Researcher: The target is a Zn-ribbon domain-containing OB-fold protein from Haloarchaeobius.

Target sequence: MSRASAHPGYDDFLDAIDADAGYYLHCQSGHGVVPPARRCPVCGDVELEKRQLPETGVLEDVTTIHVAPTAFEGAAPYHVGLARFGSVTVTGRVRGLDDAETATGTDVVPSAEPAASGDARLLVLRPTE

Starting minibinder: SRLRRLLRRLKRKIREALRRSKMSDEEFKRFVREEFRESARRYPEYREEFERIYDAIEEYLEDDMEYSIIFVFQQIQNAIDYLRNQ

Computed backbone of the complex, before any changes:
């Protein structure tokens, strides 16, 4: 997109999502690490393995944010959601919802899409219908 | 576990602040930092856990509120998910 993220590992993660090769990291103690990081935030382990992210997830929680900073004030209200992709939960901006109140349990796919600012990409969760 | 409940409470507090307040990105980052510091102070038996979660959050904090919100919730949820499986 128009500019790279400040986190090169996040851009790689989003590129993998776009290539249908989405992944997360897994430490030796069994903790899932998403998005990618140098070390596991739970135990500090630096030996992390890639694991395949399932192609679809199930939306477990949606938060509607009714107030936004001036930079993207026109984007409010917007939705941030949690979706379970097998053993990990992935957080992203939720787009394509008709009704946030009935969204829990909806199948979603991950997508790398422009942020509201349009400068860089972020993870978006979209219903599959 | 007690830590899992504390993390869920922290997540709810952050969510409510976002719902009710027009925080700038800097104000949001400061709010999150202070909430993690207060949690570590109040529950010293979990100081290392709170500090590790915040360090993971800080790795991804940027000058973009949308990213900050997503990464904060993601790192808290990673810890909650781990504790659910223990």
């Amino acid at each position: 997109m128009s500019r790279a993220s400040a986190h090169p590992g996040y851009d790689d993660f989003l590129d993998a999502i776009d290539a249908d090769a989405g992944y997360y990291l897994h430490c030796q103690s069994g903790h899932g690490v998403v998005p990618p990081a140098r070390r596991c935030p739970v135990c500090g382990d630096v030996e992390l393995e890639k694991r395949q992210l399932p192609e679809t997830g199930v939306l477990e929680d949606v938060t509607t944010i009714h107030v936004a900073p001036t930079a993207f004030e026109g984007a409010a209200p917007y939705h941030v959601g949690l979706a379970r992709f097998g053993s990990v939960t992935v957080t992203g901006r939720v787009r394509g919802l008709d009704d946030a109140e009935t969204a829990t349990g909806t199948d979603v796919v991950p997508s790398a899409e422009p942020a509201a600012s349009g400068d860089a990409r972020l993870l978006v969760l979209r219903p599959t219908e | 576990s007690r830590l899992r409940r504390l993390l869920r409470r922290l997540k709810r507090k952050i969510r409510e602040a976002l719902r009710r307040s027009k925080m700038s990105d800097e104000e949001f980052k400061r709010f999150v930092r202070e909430e993690f510091r207060e949690s570590a102070r109040r529950y010293p038996e979990y100081r290392e856990e709170f500090e590790r979660i915040y360090d993971a959050i800080e790795e991804y904090l940027e000058d973009d509120m949308e990213y900050s919100i997503i990464f904060v919730f993601q790192q808290i949820q990673n810890a909650i998910d781990y504790l659910r499986n223990q």

Modeller: All structures and binding effects here are computed by a model, not measured.

Researcher: The first round mutates binder Asn78 to Val. The asparagine hydrogen-bonds to the backbone of target Val34. Is the variant predicted to bind better?

Modeller: No, worse. Valine packs against target Pro41, but its side chain cannot hydrogen-bond, which probably explains the loss. The starting design remains the incumbent.

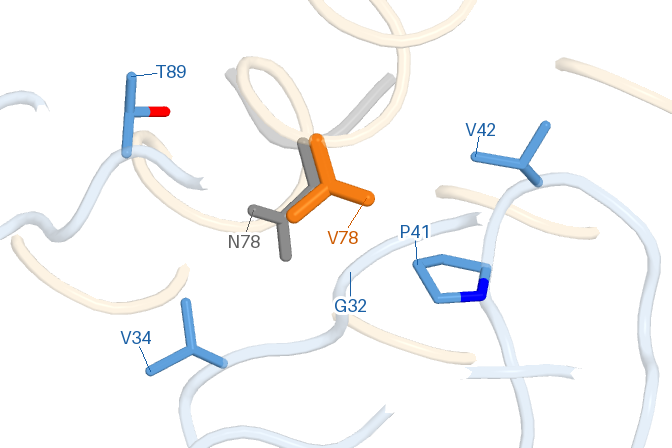
Asn78 to Val near target Val34 and Pro41, with the old side chain gray, the new one orange and target residues blue. These views use one predicted model apiece and draw its polar contacts as dashes; the text goes by what most predictions agree on, which may be fewer bonds.

Researcher: Next is binder Gln74 to Glu. The glutamine rests on target Val34, Val90 and Thr91, hydrogen-bonding to Thr91 and the Thr89 backbone. Which way does predicted affinity move?

Modeller: Downward. Glutamate retains the packing and a Thr91 backbone bond but loses the other hydrogen bonds. It lacks the amide's donor, and its charge is probably costly to bury.

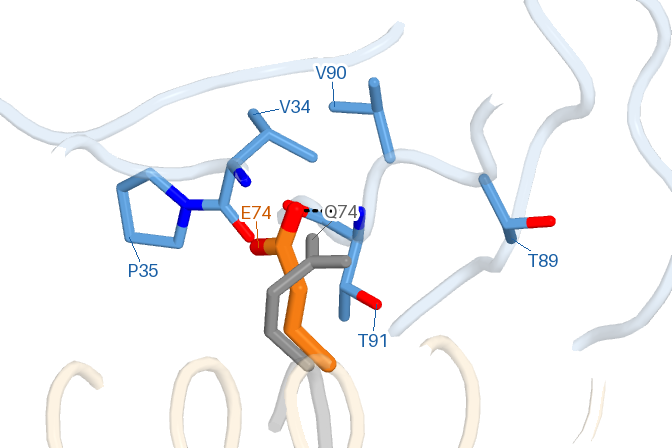
Gln74 to Glu among target Val34, Pro35 and Thr89 to Thr91.

Researcher: Take binder Arg52 to Glu with Glu62 to Ser. Arg52 lies against target Pro41 and Val42, bonding to the latter's backbone; Glu62 hydrogen-bonds to target Ser5. What is the predicted consequence?

Modeller: None. Both replacements only graze the target, so the original contacts seem dispensable. The incumbent stays.

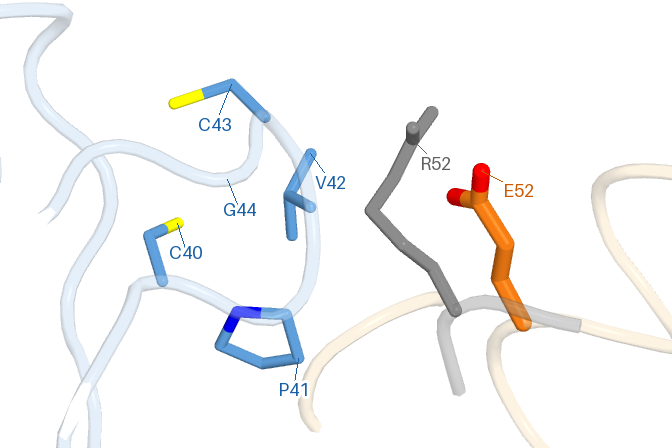
Arg52 to Glu beside target Cys40 to Gly44.

Researcher: Now binder Tyr67 to Leu and Phe71 to Leu. Tyr67 contacts target Arg121 and Leu122, with a hydrogen bond to the Arg121 backbone; Phe71 sits on target Tyr10 and Pro35. How would the interaction change?

Modeller: It is predicted to strengthen, making this the incumbent. Leu67 trades Arg121 for target Tyr10 and keeps Leu122, while Leu71 keeps the phenylalanine's partners. Smaller aliphatic side chains may fit this hydrophobic patch better, though neither mutation can be credited alone.

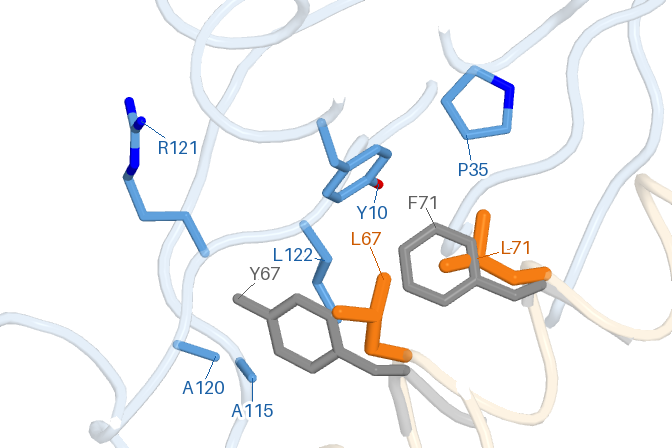
Tyr67 to Leu and Phe71 to Leu near target Tyr10, Pro35, Arg121 and Leu122.

Researcher: Consider binder Met23 to Leu with Phe73 to Leu. Met23 brushes target Pro69, and Phe73 presses on target Val80. Is the predicted effect enhancing, neutral or detrimental?

Modeller: Enhancing, and both carry forward. Each leucine makes only slight contact, but binder Leu18 gains a backbone hydrogen bond with target His66, and binder Glu66 meets target Tyr78. The binder may be seating itself better overall.

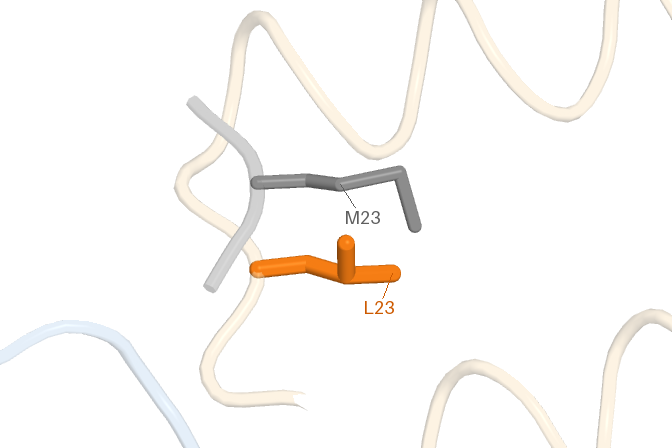
Met23 to Leu, with no target residue close enough to draw.

Researcher: Binder Ile69 packs against target Ile65. Does Ile69 to Arg weaken predicted binding?

Modeller: Yes, so it is dropped. Arginine still reaches Ile65, but binder Ile70 loses its contact with target Leu122. A long, charged side chain probably suits this hydrophobic surface poorly.

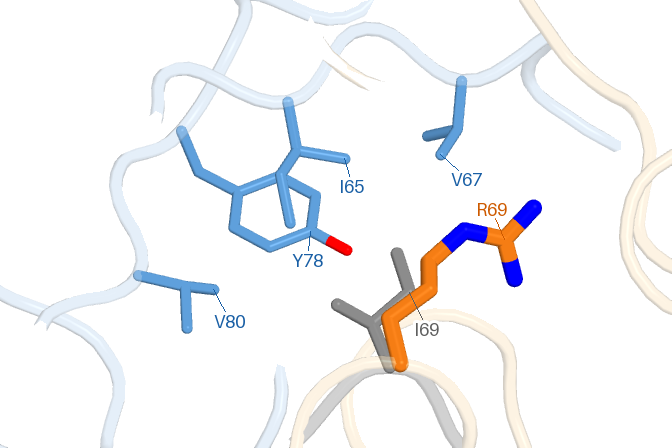
Ile69 to Arg near target Ile65, Val67, Tyr78 and Val80.

Researcher: Then comes binder Lys11 to Tyr with Tyr60 to Asp. Lys11 skims target Leu82, and Tyr60 leans on target His7. Is this predicted to beat the incumbent?

Modeller: No, it is comparable and isn't kept. Tyr11 stays peripheral, while Asp60 contacts target Pro36 and forms a salt bridge with target Arg38. That may simply offset the lost ring contact.

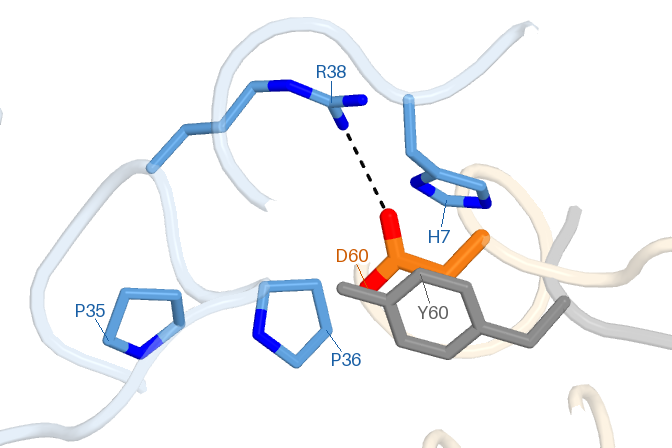
Tyr60 to Asp near target His7, Pro35, Pro36 and Arg38.

Researcher: This round pairs binder Arg52 to Gln with Gln77 to Arg. Arg52 now only grazes target Pro41 and Val42; Gln77 rests on target Leu82. Where does predicted affinity go?

Modeller: Down. Gln52 remains marginal, and Arg77 keeps the Leu82 contact but brings positive charge near the target's Arg84. Repulsion is a likely cause, although the mutations aren't separated.

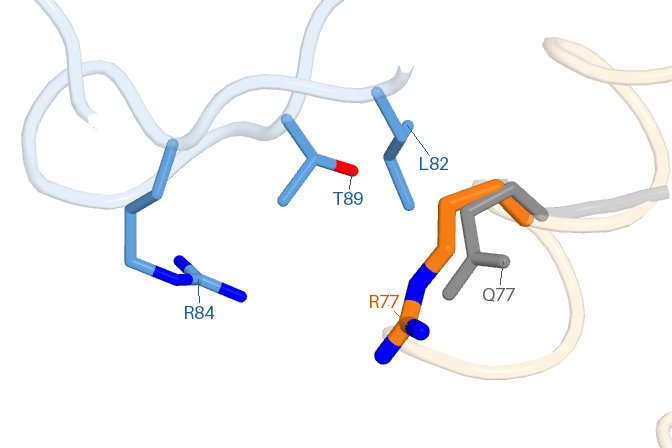
Gln77 to Arg beside target Leu82, Arg84 and Thr89.

Researcher: Binder Arg19 hydrogen-bonds through its backbone to target His66. What is the predicted consequence of Arg19 to Asn?

Modeller: None, and the incumbent holds. The backbone bond survives, as it needs no particular side chain. Asparagine adds a bond to the target Thr64 backbone, which may merely replace one to water.

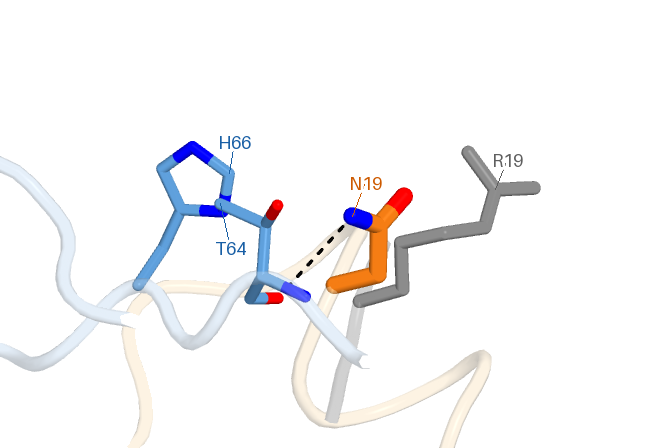
Arg19 to Asn near target Thr64 and His66.

Researcher: How would binder Arg15 to Asn with Leu23 to Ile change things? Arg15 forms a salt bridge with target Asp61 and both packs and hydrogen-bonds with target Thr63. Leu23 lightly touches target His66 to Ala68.

Modeller: Predicted binding stays about level, so neither is adopted. Asn15 retains only the Thr63 packing, while Ile23 makes backbone hydrogen bonds with His66 and Ala68. Either these changes cancel or the salt bridge contributes little.

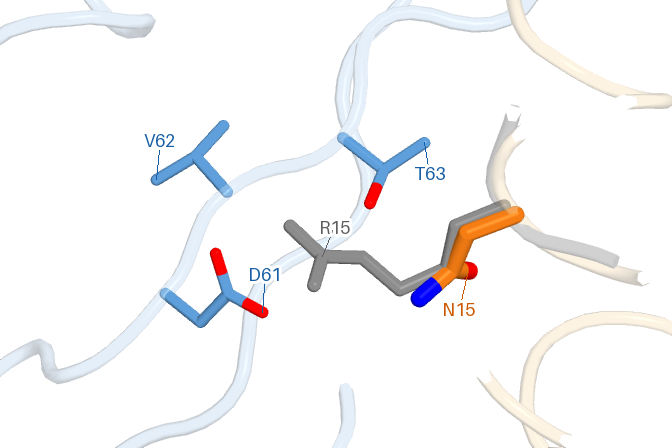
Arg15 to Asn beside target Asp61, Val62 and Thr63.

Researcher: Classify binder Leu18 to Ala with Leu73 to Phe. Leu18 packs on target Ile65 and pairs backbones with His66; Leu73 just reaches target Val80 and Thr91.

Modeller: Detrimental, by prediction. Ala18 keeps both contacts with less hydrophobic surface, and Phe73 settles against Ile65 and Val80. The ring may crowd that spot, consistent with the gain when it was removed, but shortening Leu18 could also be responsible.

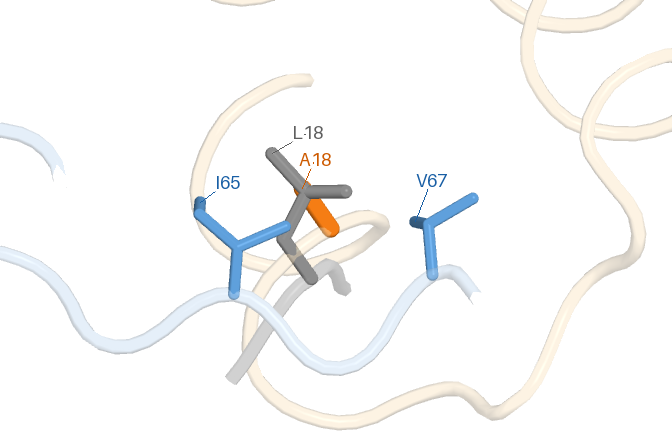
Leu18 to Ala near target Ile65 and Val67.

Researcher: Binder Leu71 lies on target Tyr10 and Pro35. Does reverting it alone, Leu71 to Phe, make a weaker binder?

Modeller: No, predicted binding is essentially unchanged, and leucine stays. The ring keeps both partners and adds target His7. Since either residue serves, the earlier paired gain probably owed more to Leu67.

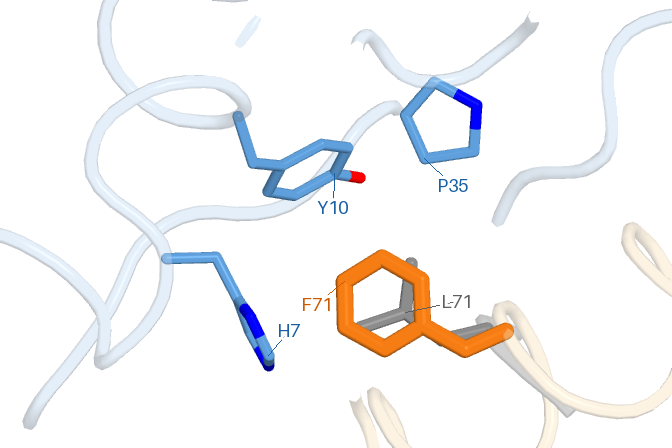
Leu71 to Phe among target His7, Tyr10 and Pro35.

Researcher: Take binder Leu23 to Met with Arg84 to Met. Leu23 brushes target His66 to Ala68, and the binder's Arg84 sits near the target's own Arg84. Is this predicted to be better?

Modeller: No, similar, so the incumbent remains. Met23 hardly engages, and Met84 removes the like-charge pairing without finding a steady partner. Position 23 looks tolerant, hinting that Leu73 mattered more when those leucines arrived together.

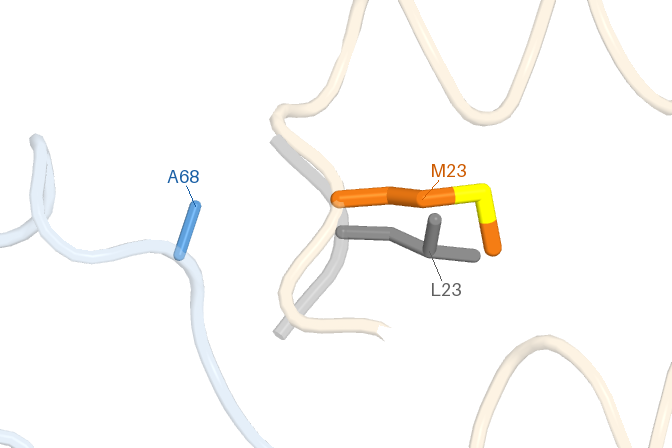
Leu23 to Met near target Ala68.

Researcher: Next are binder Arg52 to Lys and Asp63 to Glu. Arg52 skims target Pro41 and Val42, and Asp63 hydrogen-bonds to target His7. Which way does predicted affinity move?

Modeller: It stays put, and neither is kept. Lys52 bonds to the target backbone at Val42, and Glu63 at Ala6. Both mutations preserve charge and probably just rearrange exposed hydrogen bonds.

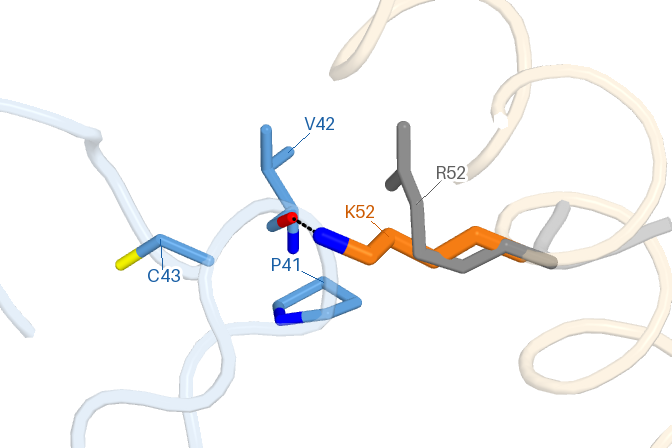
Arg52 to Lys beside target Pro41, Val42 and Cys43.

Researcher: Binder Tyr82 packs against target His31 and Val42. What is predicted for Tyr82 to Ile?

Modeller: Improvement. This becomes the incumbent. Isoleucine keeps both partners and adds target Pro41, while binder Ala79 and Leu83 gain contacts with Pro41 and Val42 respectively. The compact side chain probably lets the helix settle closer to this loop.

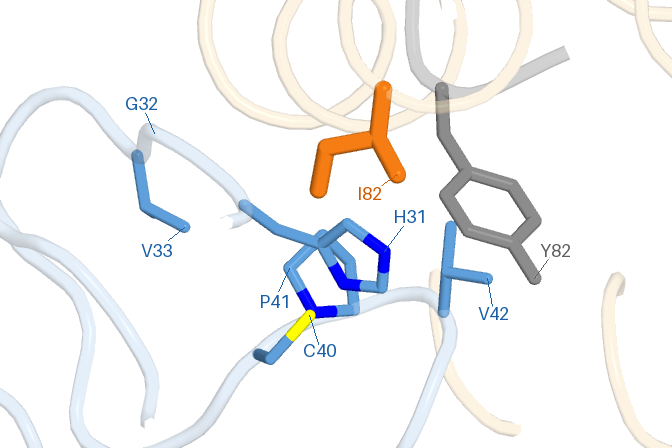
Tyr82 to Ile near target His31, Val33, Pro41 and Val42.

Researcher: Neither binder Glu49 nor Met65 holds a steady target contact. How would Glu49 to Val with Met65 to Tyr alter the interaction?

Modeller: The prediction shows little change, so they are left out. Val49 grazes target Pro41 and Val42, and Tyr65 packs on target Val67. Binder Arg52 also comes near the like-charged target Arg39, possibly offsetting any benefit.

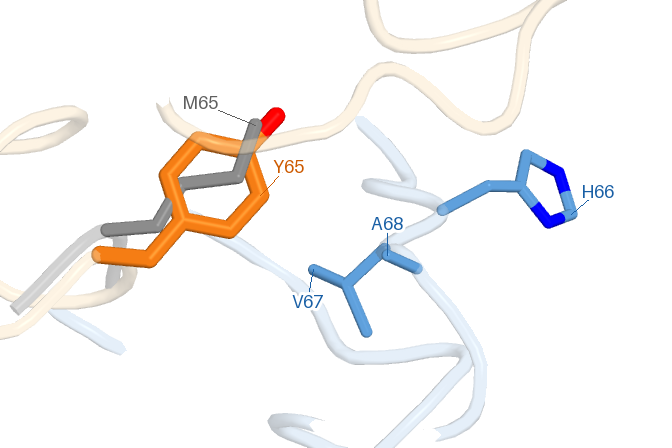
Met65 to Tyr beside target His66, Val67 and Ala68.

Researcher: Which design is best overall?

Modeller: The one combining Met23 to Leu, Tyr67 to Leu, Phe71 to Leu, Phe73 to Leu and Tyr82 to Ile. It is predicted to bind far better than the start, with a confidently modelled interface.

Final sequence: SRLRRLLRRLKRKIREALRRSKLSDEEFKRFVREEFRESARRYPEYREEFERIYDAIEEYLEDDMELSIILVLQQIQNAIDILRNQ

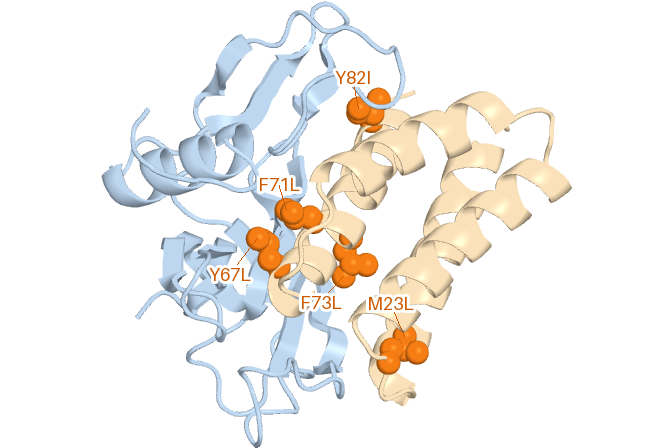
The final complex, with the target pale blue, the binder pale orange and side chains that differ from the start as orange spheres.

Researcher: What does this target want from a binder?

Modeller: The predictions favor an interface carried mainly by the binder's fourth helix, with compact hydrophobic residues around a polar center. Binder Leu67 and Leu71 cover target Tyr10, Ile70 meets target Thr91 and Leu122, and Ile82 fits against target His31, Pro41 and Val42. Leucine appears preferable at binder position 73, while 71 also accepts phenylalanine.

At the center, they favor neutral amides: binder Gln74 bonding to target Thr89 and Thr91, and Asn78 to the target Val34 backbone. Binder Glu66 pairs with target Arg93, though it was never varied. Binder positions 19, 23 and 52 seem more permissive.

On the binder, the predictions argue against glutamate at 74, valine at 78, arginine at 69 and tyrosine at 82. Less certainly, they also disfavor tyrosine at 67 and a positive charge at 77, next to the target's Arg84.